Side-chain substitutions in a nanobody modelled against an EF1B exchange domain

The starting design is a nanobody (VHH) of 118 residues that finds no well-defined position on its target in the prediction. That target is a eumetazoan protein containing the guanine nucleotide exchange domain of translation elongation factor EF1B beta/delta, and the sequence used may represent just one domain. All structures and binding effects described here are computed, and none has been measured.

Target sequence: MASANDEKTKKSVILDVKPWDDETDLVEMEKLVRSVEMDGLAWGGPGQLVPLAFGIQKLQIACIIDGDKVSVDDLIETITEQFEDHVQSVELVAINIL

Starting nanobody sequence: QVQLVQSGGGLVQAGGSLRLSCAASVRLTGNYLVGWYRQAPGKQRELVADIFGESTPSYADSGKGRFTISRDNAKNTVYLQMNRLKPEDTAVYYCHAVDLWQPEESAWGQGTQVTVSS

This is the structural model for those sequences.
Amino acid sequence: MASANDEKTKKSVILDVKPWDDETDLVEMEKLVRSVEMDGLAWGGPGQLVPLAFGIQKLQIACIIDGDKVSVDDLIETITEQFEDHVQSVELVAINIL
Amino acid sequence: QVQLVQSGGGLVQAGGSLRLSCAASVRLTGNYLVGWYRQAPGKQRELVADIFGESTPSYADSGKGRFTISRDNAKNTVYLQMNRLKPEDTAVYYCHAVDLWQPEESAWGQGTQVTVSS
């Protein structure tokens, strides 16, 4: 998608979702993250489990947002607060205008 | 590099239907955003519909209710079904695919003419 307009609203977003420990159910954690619904948010295919530290993996997951409707900060806060039993923190890895 | 080959355009009377196809050279996994765009003479290229992952497809107002985007993963093909066509739908239609993990390496199809006569 070539564009002369830098203000296109759709953006790709990659997030790291960190569990509390190596006993956290990562399959359930991804299910919970994907359950977040916001107008202008679309989740991609299954996320990837990436080593974070010895014995602990993080979930790396991609989505598309409409930048006029969804704030990355709000999305991160929603995931962190709603799923405190599984999610220690969420970090933005990459954001690109589509 | 993803290659997209389009088919299915042509001339149709107002009120008619066409189905456009966009076949990809690679598996279009859930990490691909695939969309249909159109460009009428003298106008900017505009989004018509797109589909991403498991999400509900999105549609521009101009085709909402008349156009349906769908995907056949076994054939690596994305379709645009256009019903109740109007002369103002006349344009060159393009498919576009971008891999969210490599968004700088998007690809466009070659384009297909859709002409709707009154």
């Amino acid at each position: 998608m070539a564009s002369a307009n830098d203000e296109k609203t759709k953006k790709s977003v990659i997030l790291d979702v960190k569990p509390w420990d190596d006993e956290t159910d990562l399959v359930e954690m991804e299910k919970l993250v994907r359950s977040v619904e916001m107008d202008g948010l679309a989740w991609g295919g299954p996320g990837q489990l990436v080593p974070l530290a010895f014995g602990i993996q993080k979930l790396q997951i991609a989505c598309i947002i409409d930048g006029d409707k969804v704030s990355v900060d709000d999305l991160i806060e929603t995931i962190t607060e709603q799923f405190e039993d599984h999610v220690q923190s969420v970090e933005l890895v990459a954001i690109n205008i589509l | 590099q993803v290659q997209l080959v389009q088919s299915g355009g042509g001339l149709v009377q107002a009120g008619g239907s066409l189905r456009l196809s966009c076949a990809a050279s690679v598996r279009l996994t859930g990490n691909y955003l695939v969309g249909w765009y159109r460009q009428a003479p003298g106008k900017q290229r505009e989004l018509v519909a797109d589909i991403f992952g498991e999400s509900t497809p999105s549609y521009a107002d101009s085709g909402k209710g008349r156009f349906t985007i769908s995907r056949d993963n076994a054939k690596n093909t994305v379709y645009l079904q256009m019903n109740r066509l109007k002369p103002e739908d006349t344009a060159v239609y393009y498919c576009h695919a971008v891999d969210l993990w490599q968004p700088e390496e998007s690809a466009w199809g070659q384009g297909t003419q859709v002409t709707v006569s009154s």

Residues are numbered sequentially along each chain, without an antibody numbering scheme. Every substitution is in the nanobody, and each mutant is built on and compared with the template, meaning the best design so far.

The first mutant changes L to I at position 33, in CDR1, where the leucine has no assignable contacts because the template's placement is uncertain. It comes out behind in the prediction. Moving the side-chain branch nearer the backbone leaves the placement just as unclear, so no contact explains the result.

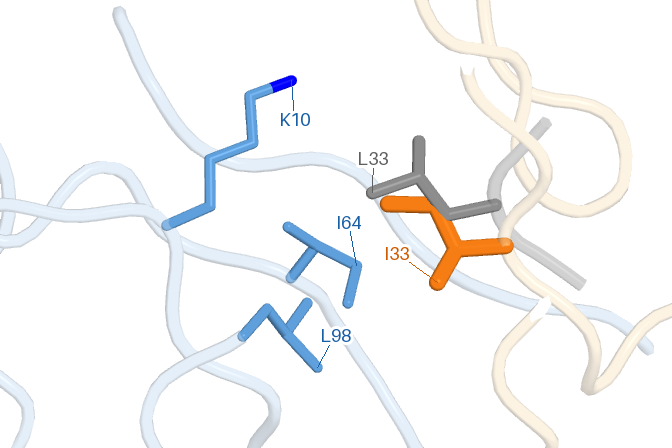
L to I at nanobody position 33, with the old side chain in gray, the new one in orange and target residues K10, I64 and L98 in blue. Each close-up shows one of several predicted models, with close polar atoms joined by dashes; the discussion ignores those that don't recur across predictions.

In CDR3, L to F at position 100 replaces another leucine without known partners. This mutant is predicted to bind more weakly. The aromatic ring offers more hydrophobic surface, yet no dependable binding arrangement emerges.

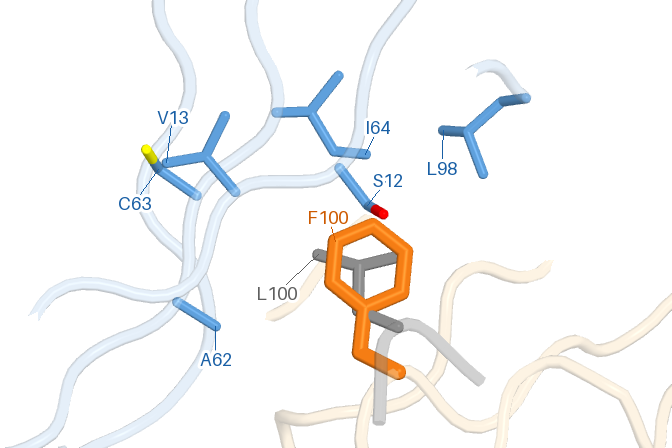
L to F at position 100, shown with target residues S12, V13, A62, C63, I64 and L98.

D to R at position 50 reverses the charge of a CDR2 residue whose contacts are likewise undefined. The prediction puts it behind the template. The nanobody remains unsettled, so the loss cannot be traced to a particular pair of charges.

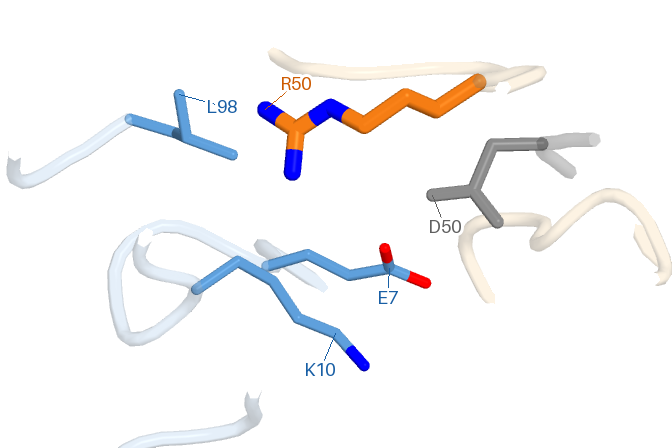
D to R at position 50, shown with target residues E7, K10 and L98.

L to Y at position 100 exchanges the CDR3 leucine, still without assigned contacts, for a ring bearing a hydroxyl group. Weaker binding is predicted. As with phenylalanine, the complex has no reliable geometry from which to read a cause.

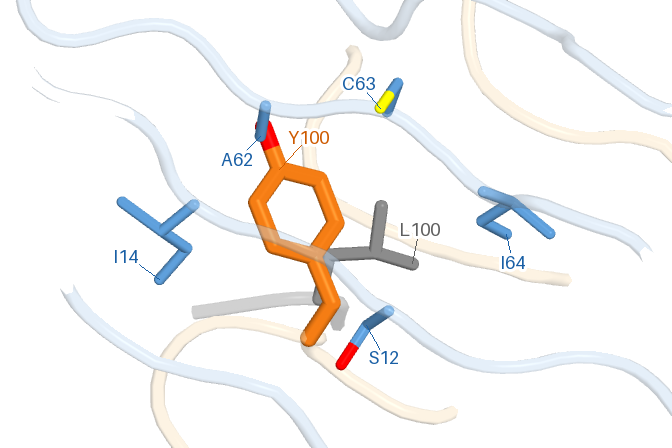
L to Y at position 100, shown with target residues S12, I14, A62, C63 and I64.

The next mutant combines D to P at position 50 with L to Y at position 100, neither original residue having an established partner. It comes out behind in the prediction, and its placement is again uncertain. Proline removes a charge and constrains the backbone, but the tyrosine is unfavorable alone, so the proline's share is unknown.

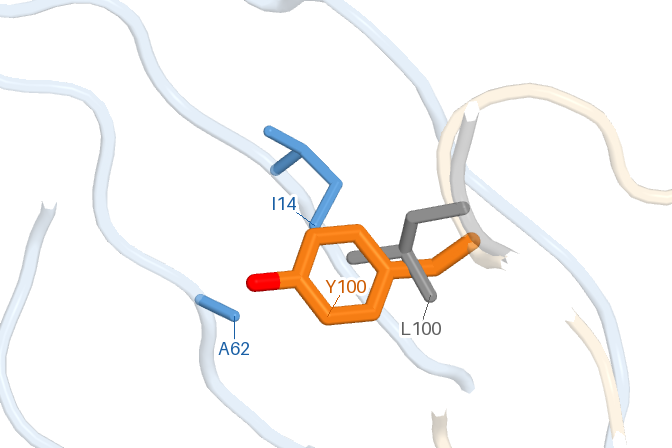
L to Y at position 100 near target residues I14 and A62, with the old binder laid onto the new pose.

F to L at position 52 puts a smaller aliphatic side chain in place of a CDR2 ring with no defined contacts. The mutant is predicted to bind far more tightly and becomes the template. The nanobody now takes up a definite position, with L52 resting against target residues A42, G44 and I64. Alanine and glycine offer little depth for a side chain to sink into, so leucine plausibly fits a shallow nonpolar surface that the rigid ring cannot.

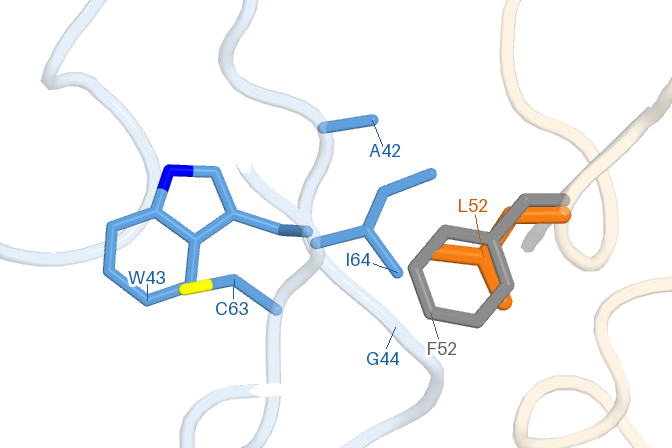
F to L at position 52, shown with target residues A42, W43, G44, C63 and I64.

In this template, the nanobody's D50 lies against target K10 and forms a salt bridge with it. D to N at position 50 keeps roughly the same shape while removing the charge, and it comes out behind in the prediction. The asparagine only grazes K10. Because the two side chains are so similar in size, the likely loss is the attraction between carboxylate and lysine.

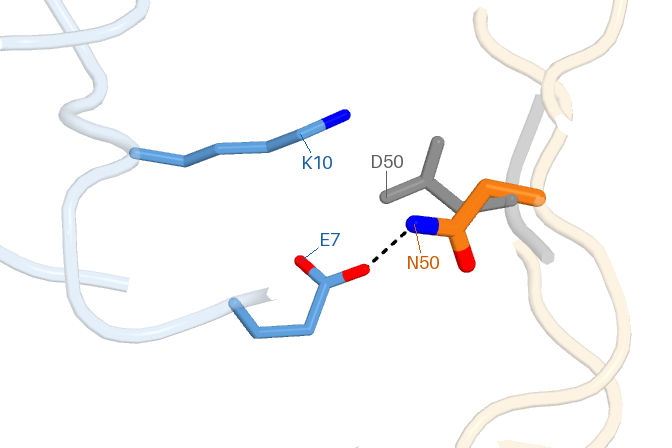
D to N at position 50, shown with target residues E7 and K10.

G to H at position 30 is paired with W to H at position 101. In CDR1, G30 makes a main-chain hydrogen bond to the backbone of target G45, while in CDR3, W101 covers target I14, Q60, I61 and A62. Predicted binding is far weaker, and the nanobody no longer holds a definite position. Histidine is smaller and more polar than tryptophan and may cover that patch poorly, although the loss of a flexible glycine could also contribute.

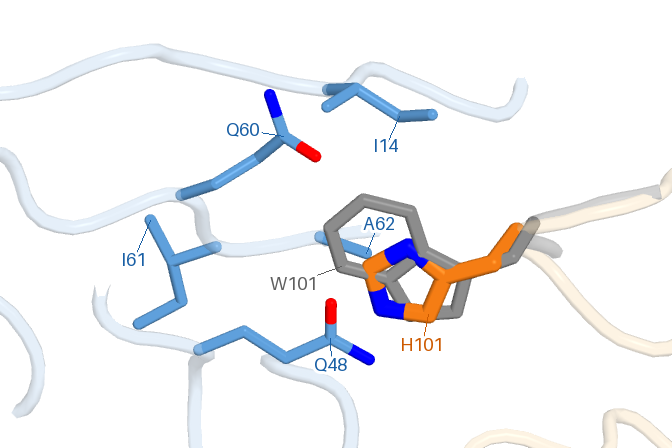
W to H at position 101, shown with target residues I14, Q48, Q60, I61 and A62.

Another mutant makes neighboring CDR1 substitutions, G to Q at position 30 and N to D at position 31. Both original residues hydrogen-bond to the backbone of target G45. The pair comes out ahead in the prediction, and both substitutions pass into the template. Q30 lies along target G44 and G45 in place of the glycine's backbone bond, D31 keeps the bond to G45, and the nanobody's L52 loses contact with G44. This glycine loop leaves its main chain accessible, which may suit polar side chains, but the gain cannot be assigned to either substitution alone.

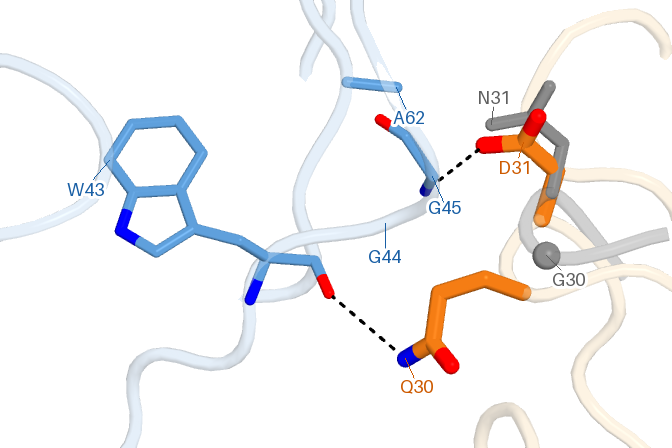
G to Q at position 30 and N to D at position 31, shown with target residues W43, G44, G45 and A62.

L to I at position 100 and W to F at position 101 together alter CDR3, where the leucine contacts target A62, C63 and I64 and the tryptophan spans I14, Q60, I61 and A62. The mutant is predicted to bind more weakly. I100 keeps the leucine's partners and adds packing and a backbone hydrogen bond with target S12, whereas F101 reaches only I14 and A62. The smaller ring's loss of Q60 and I61 is a possible cause, though this comparison does not separate the two substitutions.

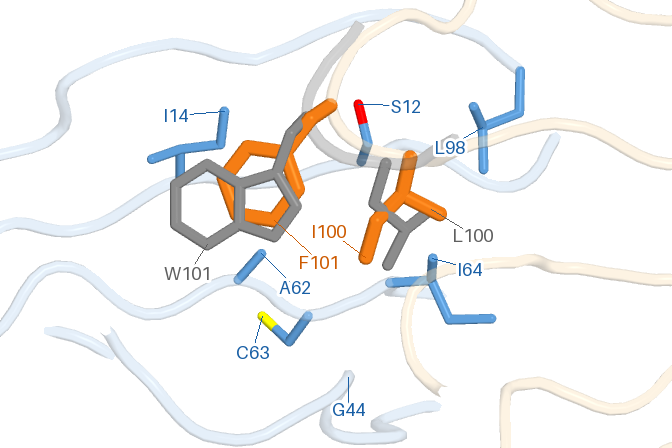
L to I at position 100 and W to F at position 101, shown with target residues S12, I14, G44, A62, C63, I64 and L98.

L to K at position 33 and L to H at position 52 replace two leucines that both touch target I64, with L52 also meeting A42. The result falls behind the template in the prediction. K33 lies against target L98 instead, H52 retains A42 and I64, and the nanobody's L100 gains S12 but loses C63. Bringing charged or polar groups onto a largely hydrophobic surface probably costs something, though either substitution could be responsible.

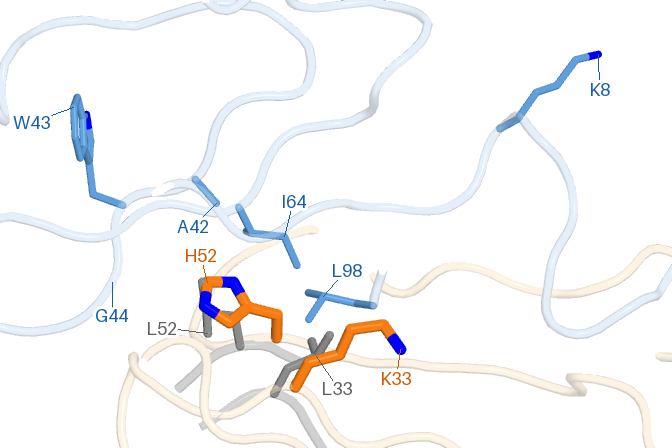
L to H at position 52 and L to K at position 33, shown with target residues K8, A42, W43, G44, I64 and L98.

L to I at position 100 is next made alone, at the leucine that contacts target A62, C63 and I64. Tighter binding is predicted, and this mutant becomes the template. Isoleucine touches the same residues, while the nanobody's L33 shifts from target I64 to L98 and D50 gains packing against K10. The contacts do not fully explain the gain, which may reflect a better fit of the β-branched side chain against the strand. The earlier CDR3 double mutant differs from this one only by F101, which implicates the phenylalanine in that predicted loss.

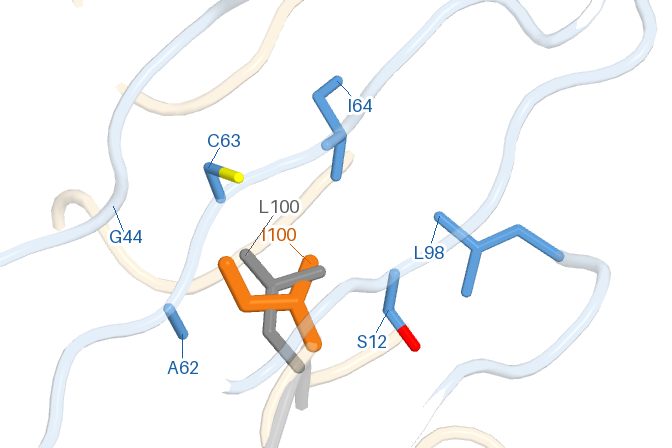
L to I at position 100, shown with target residues S12, G44, A62, C63, I64 and L98.

W to V at position 101 trades the indole lying across target I14, Q60, I61 and A62 for a short branched side chain. This mutant comes out behind in the prediction. Valine scarcely reaches I14 and A62, and in CDR1, Q30 loses its contact with target G44 and a hydrogen bond that it makes in the template to the backbone of W43. Hydrophobic character without breadth appears insufficient here.

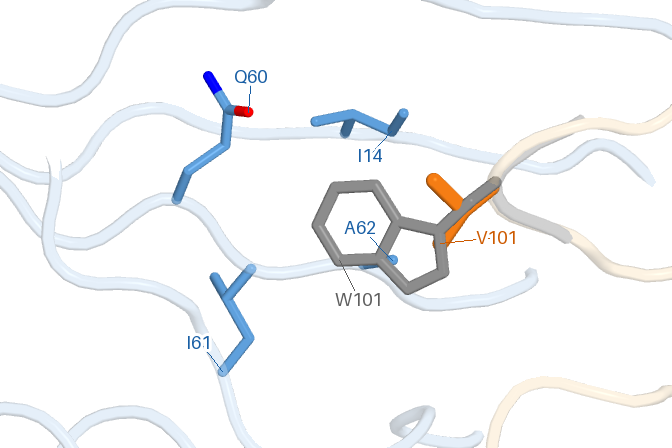
W to V at position 101, shown with target residues I14, Q60, I61 and A62.

W to Q at position 101 offers the same patch a flexible, polar side chain in place of the tryptophan. It is predicted to bind far more weakly. Glutamine only brushes target I14 and A62, and the nanobody's Q30 loses its hold on W43, G44 and G45. The greater loss than with valine suggests that polarity adds a penalty to that of reduced coverage, consistent with the large drop in the mutant carrying H101.

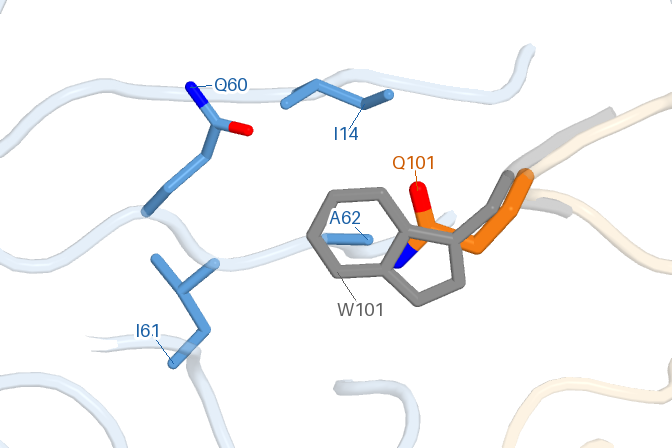
W to Q at position 101, shown with target residues I14, Q60, I61 and A62.

Within CDR2, L to E at position 52 accompanies Y to F at position 59. The leucine rests on target A42 and I64, while the tyrosine makes only marginal contact with K8. The prediction places this mutant behind. E52 keeps the leucine's partners and forms a salt bridge with target K10, but the nanobody's D50 loses its packing on that lysine, and F59 has no lasting contact. The new ion pair may not repay the cost of placing a carboxylate beside nonpolar residues, although the missing tyrosine hydroxyl could also matter.

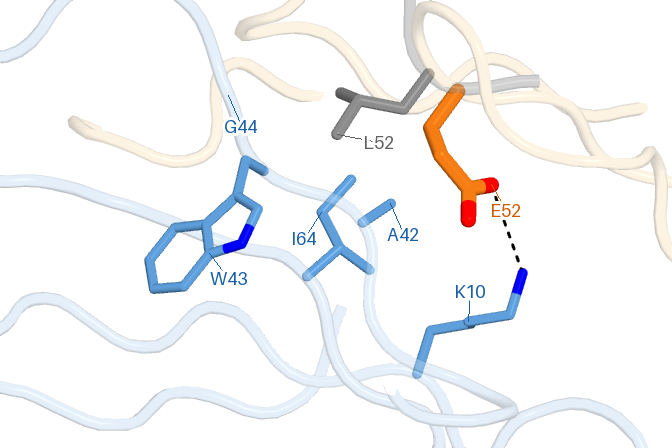
L to E at position 52, shown with target residues K10, A42, W43, G44 and I64.

Y to W at position 59 is combined with I to L at position 100, changing the tyrosine that skims target K8 and the isoleucine on A62, C63 and I64. The mutant is predicted to bind more weakly. W59 finds no steady partner, and L100 touches the same residues as isoleucine. The nanobody's L33 returns from target L98 to I64, and D50 loses its packing on K10. This undoes the shifts seen when isoleucine was introduced, so the reversion may account for the loss, with the tryptophan's effect unresolved.

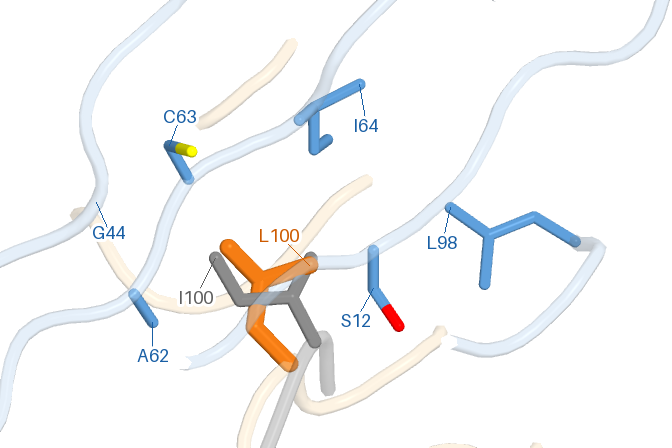
I to L at position 100, shown with target residues S12, G44, A62, C63, I64 and L98.

The best design overall carries G to Q at position 30, N to D at position 31, F to L at position 52 and L to I at position 100. It comes out far ahead of the starting design in the prediction, with a confidently modelled interface.

Final nanobody sequence: QVQLVQSGGGLVQAGGSLRLSCAASVRLTQDYLVGWYRQAPGKQRELVADILGESTPSYADSGKGRFTISRDNAKNTVYLQMNRLKPEDTAVYYCHAVDIWQPEESAWGQGTQVTVSS

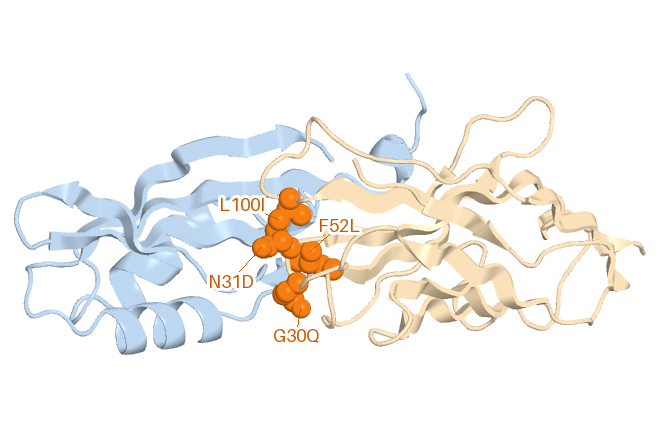
The whole final complex, with the target in pale blue, the nanobody in pale orange and the side chains that differ from the start as orange spheres.

On this target, the predictions favor a binder that covers the largely nonpolar face of the strands with side chains of well-matched size. Position 101 calls for a broad aromatic group across target I14, Q60, I61 and A62, and tryptophan outperforms every alternative tried. Position 100 favors isoleucine against A62, C63 and I64, and position 52 favors leucine against A42 and I64.

Polar contacts border this core. The predictions favor an acidic residue at position 50 to pair with target K10, and the combination of Q30 and D31 to bond with the backbone of W43 and G45. The modelled interface is completed by the nanobody's L33 and V98 on target L98, framework L47 on K8, P103 on N96, and a hydrogen bond from S58 to K10. They disfavor smaller or more polar residues at position 101, loss of the negative charge at position 50 and phenylalanine at position 52. Less certainly, they also disfavor aromatic rings at position 100, tried only before the nanobody had a settled position, and polar or charged residues at positions 33 and 52, tried only in double mutants.